# Questions on a nanobody against a barnase inhibitor

The target is a barnase inhibitor from Betaproteobacteria.

Target sequence: MKTVTLDGAAVKDEPSFHAECQRVFGFPTFYGGNMSAWVDCMGYLDEPDAGMSAVSVQLGEILVLEVKSADAFKSAAPSLWLAFLECVAFVNWRRVEAGARPILAVSAYA

Starting nanobody, numbered sequentially along its chain: QVQLVESGGGLVQAGGSLRLSCAASGSLRSANSMGWYRQAPGKQRELVAAIFFLSGTQYADSVKGRFTLSRDNAKNTVYLQMNSLKPEDTAVYYCNVYIGRSYWGQGTQVTVSS

Predicted structure:
């Protein structure tokens, strides 16, 4: 199990969410700063040679996304918080549909 | 298990063209992504072009306008048309397909002479 921390207090809107994620994960220069790009990059967490993230996990390992100050995130951008959770589920669903295991979990705290 | 067979590499003079093909042993309809990466000696592997499920086709800045990525789902094949080739395009080109996990081809050498 590998753990990465997002600073929920840094998230005010979509641009700041994507900036925080790009800081933490090191997404490629073509990263579009939207949830579609986020989903595509997260699908490669177990393939570091693809260069979609500087953070990687081993085959079969789960990445825990720790969101500190989650109440700040939820208060500042409630619709984005829900979209974030839906996209986490979508990344996992695409893997399960292809016969693989989930790769993401969210751990949120204030 | 998906097997990937690359073809179309070779030696070409600067300004020339090559077309790379990657044939998959199974359907590409459910792939999260498919595309081409390259690795020159002593360098890290880098994205050249890929079709992502949600984001569409993305190209490395160094190849935009010169390379075109396409796919034929009926043939389970991904193509990279490489035009206006430069010596700096010399590398081993690898096909990558992500379907539940990442699969890589063995690579095909592209050498561009001046």
């Amino acid at each position: 199990m590998k753990t990465v921390t997002l600073d929920g207090a840094a998230v005010k809107d979509e641009p700041s969410f994507h900036a925080e994620c790009q800081r933490v994960f090191g997404f490629p220069t073509f990263y579009g700063g939207n949830m579609s790009a986020w989903v595509d990059c997260m699908g490669y967490l177990d393939e570091p040679d693809a260069g979609m993230s500087a953070v990687s996990v081993q085959l079969g390992e789960i990445l825990v996304l720790e969101v500190k100050s989650a109440d700040a995130f939820k208060s500042a951008a409630p619709s984005l918080w829900l979209a974030f959770l839906e996209c986490v589920a979508f990344v996992n669903w695409r893997r399960v549909e292809a016969g693989a295991r989930p790769i993401l979990a969210v751990s949120a705290y204030a | 298990q998906v097997q990937l067979v690359e073809s179309g590499g070779g030696l070409v003079q600067a300004g020339g063209s090559l077309r790379l093909s990657c044939a998959a042993s199974g359907s590409l309809r459910s792939a999260n992504s498919m595309g081409w990466y390259r690795q020159a000696p002593g360098k890290q592997r880098e994205l050249v072009a890929a079709i992502f499920f949600l984001s569409g086709t993305q190209y490395a800045d160094s190849v935009k306008g010169r390379f075109t990525l396409s796919r034929d789902n009926a043939k389970n094949t991904v193509y990279l048309q490489m035009n206006s080739l430069k010596p700096e395009d010399t590398a081993v080109y690898y096909c990558n397909v992500y379907i539940g996990r990442s699969y890589w081809g063995q690579g095909t050498q592209v050498t561009v002479s001046s």

Every structure and outcome here is a computed prediction, and none has been confirmed by experiment.

## Trial 1: S30T, N96T and Y98M

Q: Our first parent is the starting nanobody. Its S30 backbone hydrogen-bonds to target R94, and its N96 grazes target Y44. Its Y98 lies against target G43, Y44 and D46, hydrogen-bonding to D46, R95 and the G43 backbone. With S30T, N96T and Y98M, would the complex be more or less stable?

A: Less stable, by prediction. The variant cannot be placed reliably, and no single replacement can be blamed.

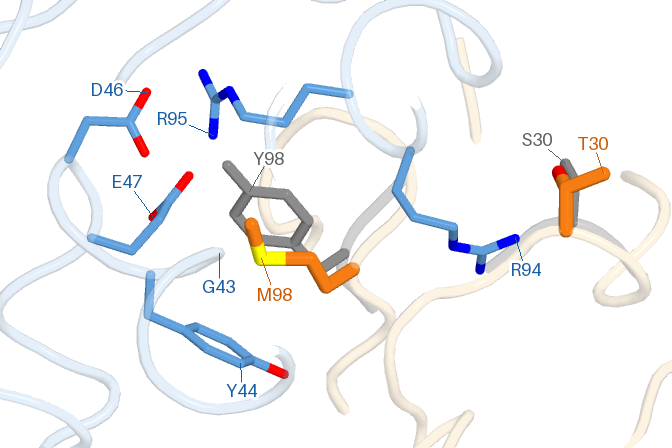
Y98M and S30T near target G43, Y44, D46, R94 and R95, with old side chains gray, new ones orange and target residues blue. In every panel, a dashed line is a polar contact in that particular model; the text counts only contacts that most of the models share.

## Trial 2: S33W, F52N and S55M

Q: Binder S33 hydrogen-bonds to target Y44, and binder S55 to target D40. Binder F52 sits among target F30, D40, Y44 and M52. Which binds more tightly, the parent or the variant with S33W, F52N and S55M?

A: The parent, by a wide predicted margin. No dependable pose emerges, though crowding at 33, the lost ring at 52 or the lost hydroxyl at 55 could each contribute.

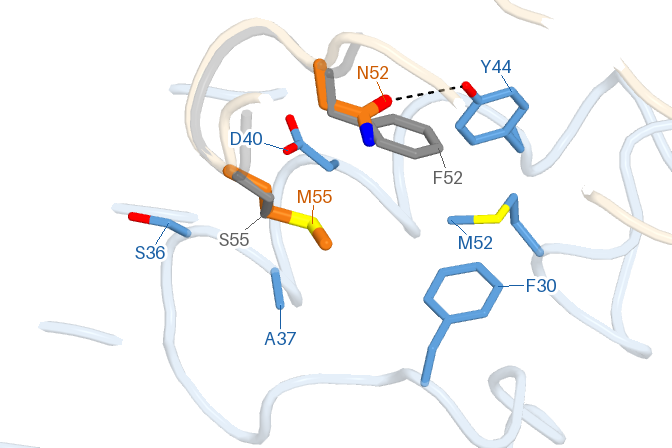
F52N and S55M beside target F30, D40, Y44 and M52.

## Trial 3: L28I

Q: Binder L28, in CDR1, makes no steady contact with the target. Which word fits binding after L28I, stronger or weaker?

A: Weaker, the prediction says. The new pose is uncertain, and contacts do not explain the loss.

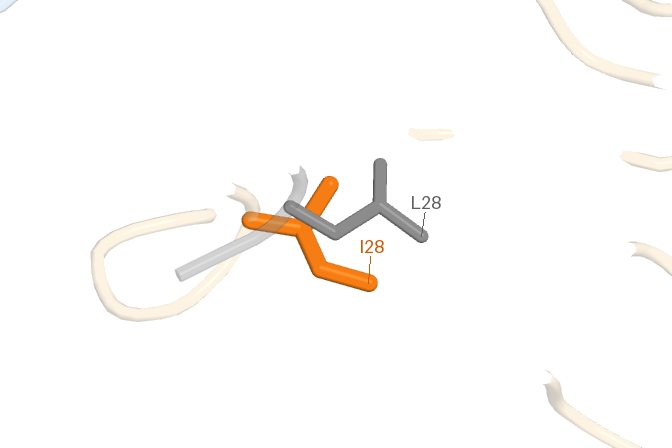
L28I, with no target residue close enough to draw.

## Trial 4: Y98A

Q: Y98A removes the binder's CDR3 ring and hydroxyl, which between them reach target G43, Y44, D46 and R95. Does the complex become more or less stable?

A: It is predicted to be less stable, with no reliable pose. A methyl group is probably too small to cover this patch.

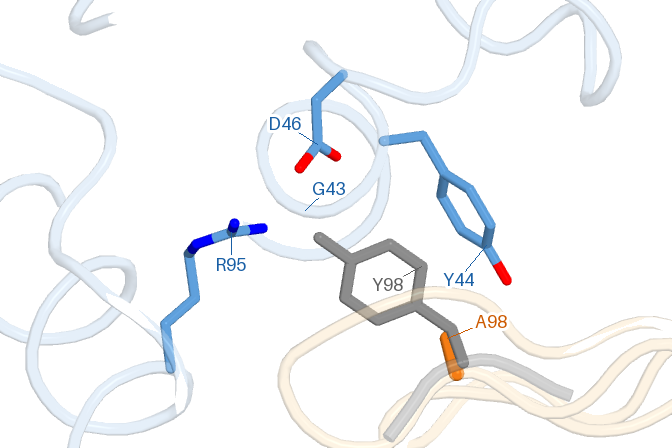
Y98A beside target G43, Y44, D46 and R95.

## Trial 5: F52Y, F53E and S55Q

Q: In CDR2, binder F52 touches target F30, D40, Y44 and M52, binder F53 rests on target F90 and R94, and binder S55 hydrogen-bonds to target D40. Compare the parent with the F52Y, F53E and S55Q variant: which binds more tightly?

A: Neither; their predicted binding looks equivalent, and the parent stays. Binder Y52 keeps the ring's contacts except D40, and binder E53 forms a salt bridge with target R94. Binder Q55 still bonds to target D40, touches A37 and adds a bond to the G32 backbone. Elsewhere, binder N32 meets target R94, while binder S30, S33 and Y98 each lose an interaction. Gains and losses may cancel.

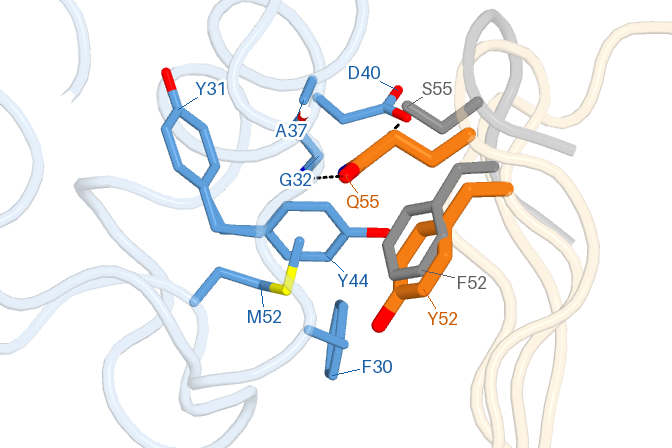
S55Q and F52Y among target F30, G32, A37, D40, Y44 and M52.

## Trial 6: Q58K

Q: Binder Q58 leans on target F30, and Q58K puts a positive charge there. Is binding stronger or weaker?

A: Weaker, as computed. Without a trustworthy pose for the variant, the cause stays open.

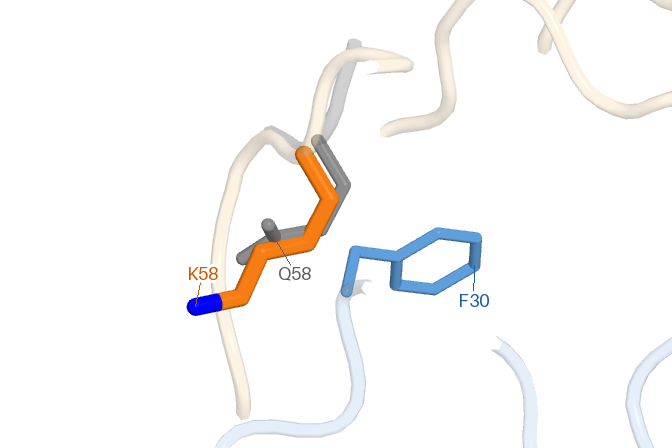
Q58K next to target F30.

## Trial 7: S33A, T57I and Y98L

Q: Binder S33 hydrogen-bonds to target Y44, binder T57 has no steady contact, and binder Y98 engages target G43, Y44, D46 and R95. If S33A, T57I and Y98L go in, is the complex more or less stable?

A: Far more stable in the prediction, and this variant becomes the parent. Binder A33 rests on target Y44, and binder L98 on target G43 and Y44, both without the old hydrogen bonds. Binder I57 still has no steady partner. Binder N32 and Y37 gain contact with target R94 and M52 respectively, while binder F52 leaves Y44. The surface around Y44 may prefer compact nonpolar neighbors, although this trial cannot divide the credit.

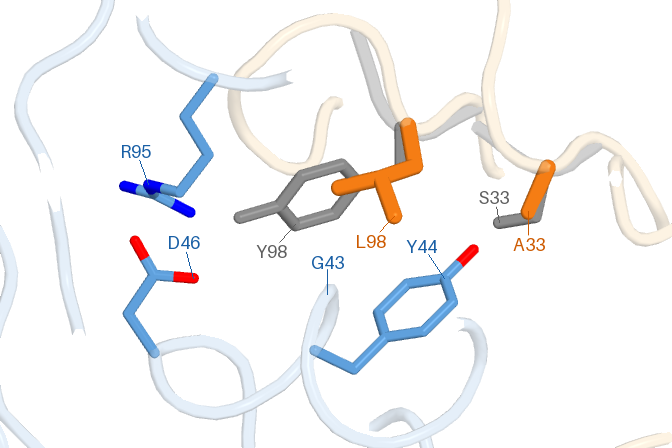
Y98L and S33A near target G43, Y44, D46 and R95.

## Trial 8: M34V

Q: Binder M34, in CDR1, has no lasting contact with the target. Which holds on more tightly, the M34V variant or the parent?

A: Neither; they are modelled as about equal, so M34 stays. Valine also makes no steady contact, which may be why little changes.

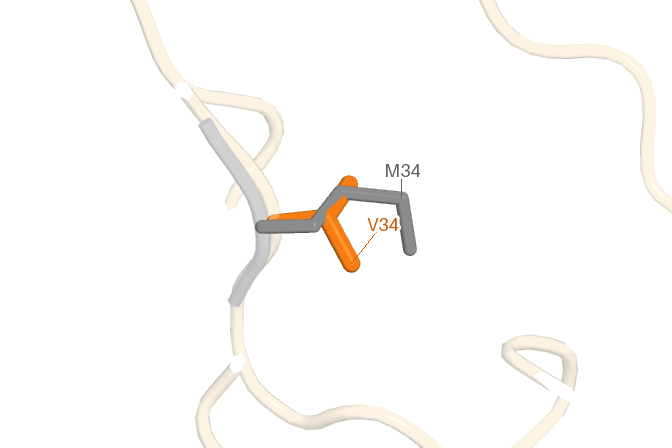
M34V, with no target residue within drawing distance.

## Trial 9: Q58K

Q: Binder Q58 still touches target F30 in the present parent. Does Q58K make binding stronger or weaker here?

A: Neither; predicted binding is about equal, and Q58 stays. Lysine keeps the F30 contact, plausibly through its hydrocarbon stem. Set beside trial 6, this suggests that a replacement's cost depends on the rest of the binder.

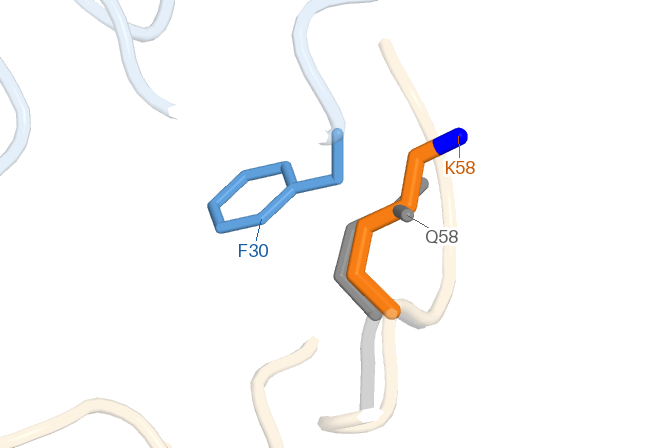
Q58K alongside target F30.

## Trial 10: S30N

Q: Binder S30 hydrogen-bonds through its backbone to target R94. Would S30N leave the complex more or less stable?

A: About equally stable, by prediction, so the parent is unchanged. Binder N30 makes the same bond, presumably because a backbone interaction asks little of the side chain.

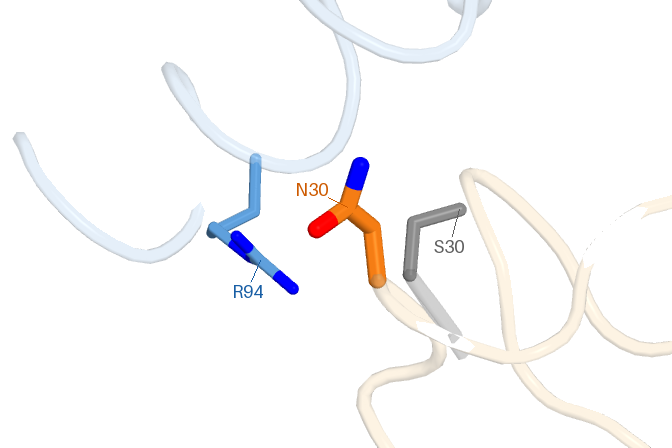
S30N near target R94.

## Trial 11: S30Q, L54Y and S55N

Q: Binder S30 bonds to target R94, binder L54 nestles against target S36 and V39, and binder L54 and S55 both bond to target D40. Which binds more tightly, the parent or the variant with S30Q, L54Y and S55N?

A: The parent is expected to. Binder Q30 keeps its backbone bond, and binder N55 adds bonds to the backbone of target G32 and A37. However, binder Y54 trades target V39 for D40, and binder N32, Y37 and F52 each lose a contact. Disturbed packing may outweigh the added hydrogen bonds.

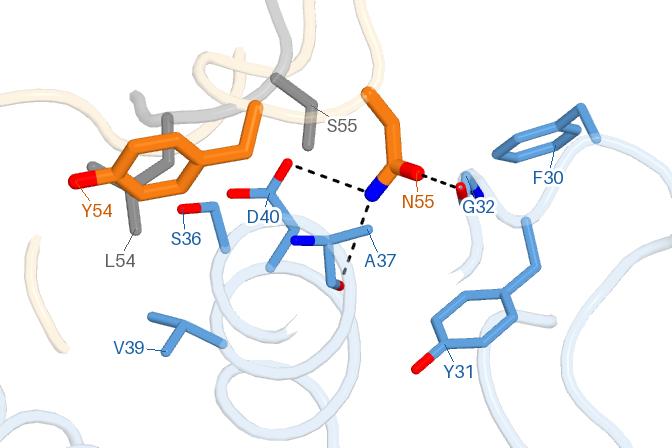
S55N and L54Y among target F30, G32, S36, A37, V39 and D40.

## Trial 12: L98Y

Q: Binder L98 covers target G43 and Y44, and L98Y restores the starting residue. Is binding stronger or weaker?

A: Weaker in the prediction. Tyrosine recovers its hydrogen bonds to target G43, D46 and R95, and binder F53 regains target F90, but binder Y37 loses target M52. This isolates an advantage for leucine in this parent. Perhaps tyrosine's bonds do not repay the cost of taking polar groups out of water.

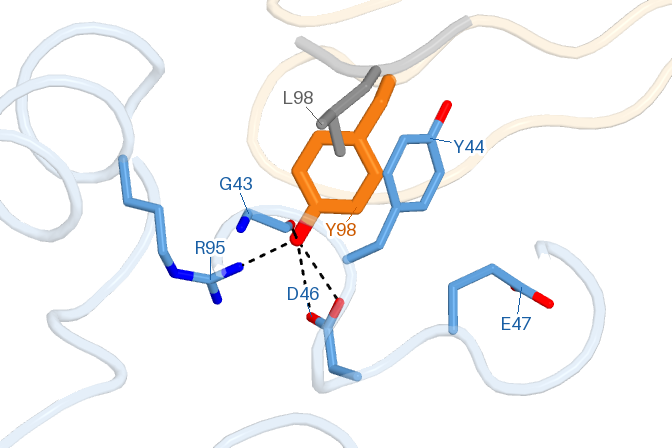
L98Y beside target G43, Y44, D46, E47 and R95.

## Trial 13: S30N, S55N and L98S

Q: Binder S30 and S55 bond to target R94 and D40 respectively, while binder L98 lies over target G43 and Y44. With S30N, S55N and L98S, is the complex more or less stable?

A: Far less stable, as computed, and the pose is unresolved. Since S30N alone changes little, suspicion falls on the other two. A small polar serine at 98 would plausibly leave target Y44 poorly covered.

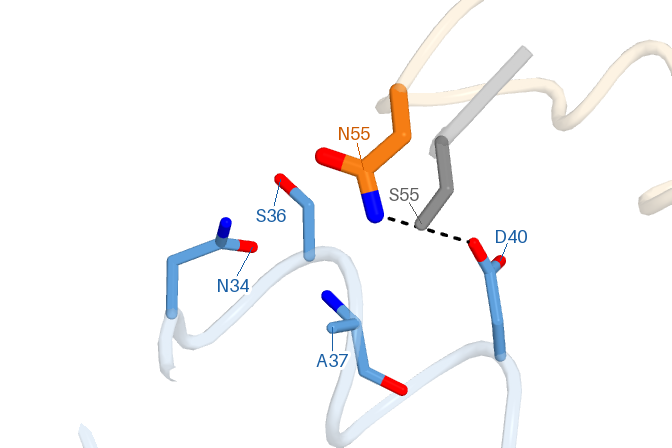
S55N near target N34, S36, A37 and D40.

## Trial 14: F52M

Q: Binder F52 presses against target D40 and M52. Between the F52M variant and the parent, which binds more tightly?

A: The parent, and the predicted gap is large. The new methionine keeps both contacts and adds target Y44, while binder Y37 loses target M52. Those changes hardly explain so large a drop. A flat, rigid ring may fill this space as a flexible chain cannot, consistent with the tolerance of tyrosine in trial 5.

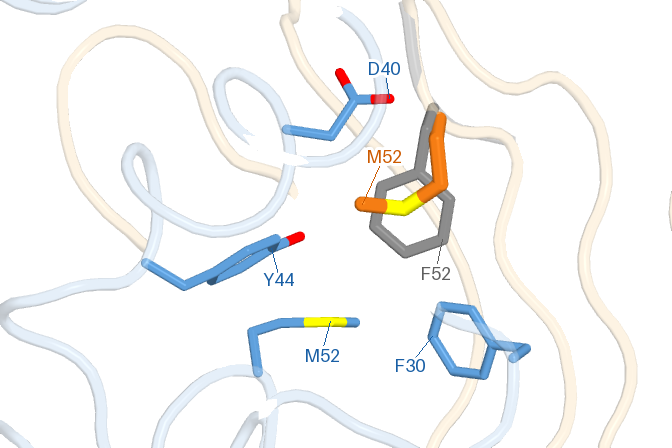
F52M among target F30, D40, Y44 and M52.

## Trial 15: R101Y

Q: Binder R101, in CDR3, touches target L59. Pick the word for binding after R101Y: stronger or weaker?

A: Stronger, by prediction, and the variant becomes the parent. Binder Y101 keeps target L59 and also reaches target A100. The ring probably suits these nonpolar side chains, and removing a positive charge near target R95 and R101 may help.

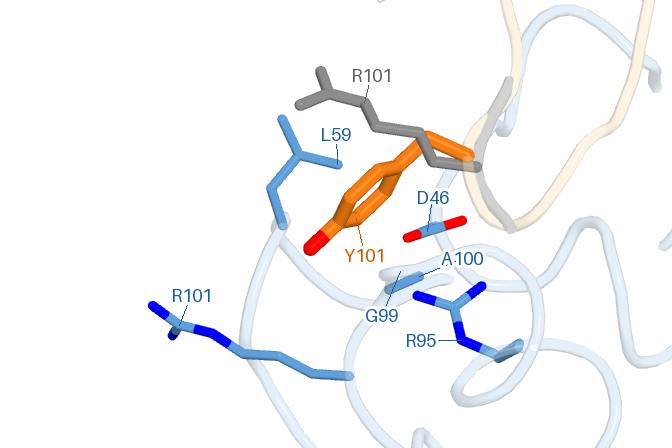
R101Y on the binder near target L59, R95, A100 and R101.

## Trial 16: F52I, F53W and L98K

Q: Binder F52 meets target D40 and M52, binder F53 meets target R94, and binder L98 meets target G43 and Y44. Would F52I, F53W and L98K make the complex more or less stable?

A: Far less stable, the prediction says, with no credible pose. Losing the ring at 52 and putting a charge at 98 are plausible causes, but their effects cannot be separated from each other or from F53W.

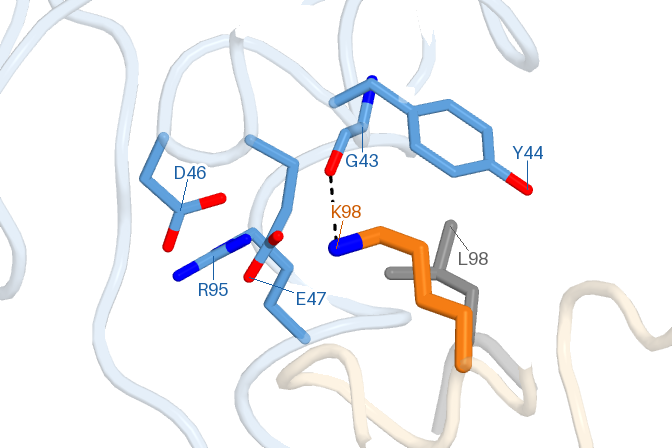
L98K beside target G43, Y44, D46, E47 and R95.

## Trial 17: F53E

Q: Binder F53 lies against target R94. Compare the F53E variant with the parent: which binds more tightly?

A: The variant is predicted to, and F53E is carried forward. Binder E53 forms a salt bridge with target R94, and binder L54 gains contact with target D40 and R94. Binder S30 and N32 lose hydrogen bonds to that arginine, but the charge pairing seems worth more. In trial 5, the accompanying replacements or the different parent may have masked this benefit.

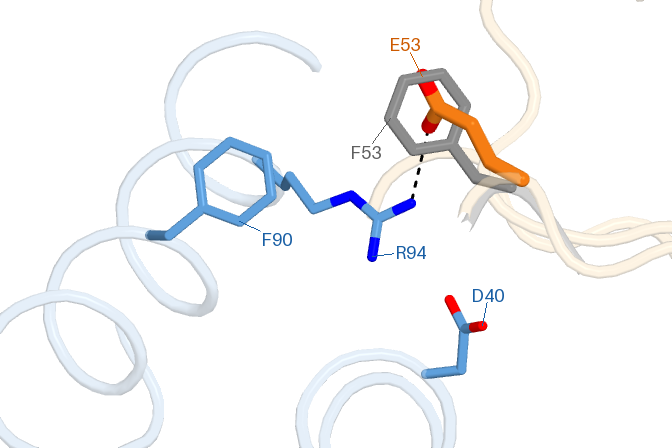
F53E near target D40, F90 and R94.

## The design with S33A, F53E, T57I, Y98L and R101Y

The best design carries these five replacements. It is predicted to bind far better than the starting nanobody, and its interface is modelled with confidence.

Final sequence: QVQLVESGGGLVQAGGSLRLSCAASGSLRSANAMGWYRQAPGKQRELVAAIFELSGIQYADSVKGRFTLSRDNAKNTVYLQMNSLKPEDTAVYYCNVLIGYSYWGQGTQVTVSS

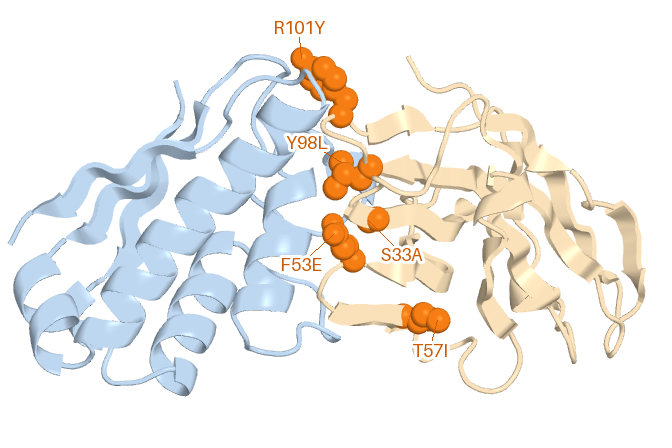
The whole final complex, with the target pale blue, the binder pale orange and side chains that differ from the start as orange spheres.

## What this target wants from a binder

The predictions favor nonpolar cover around target G43 and Y44. Leucine at binder 98 outperforms tyrosine despite giving up hydrogen bonds, and alanine at 33 accompanies it, though neither A33 nor I57 is tested alone. They also favor an aromatic ring at binder 52 against target F30, D40 and M52, a glutamate at binder 53 facing target R94, and a tyrosine at binder 101 against target L59 and A100.

Retained residues complete the modelled interface. Binder L54 and S55 hold the target helix from S36 to D40, and binder S102 and W104 hydrogen-bond to target E47. Binder Y37 rests on target A50 and M52, and binder L47 and Q58 on target F30.

The predictions disfavor removing the ring at binder 52 or shrinking 98 to alanine, and even L28I, without a steady target contact, carries a cost. Combinations with serine, lysine or methionine at 98, tryptophan at 33 or tyrosine at 54 also fare poorly, though the blame there is uncertain. Overall, they favor well-fitted side chains and a well-placed charge over simply adding hydrogen bonds.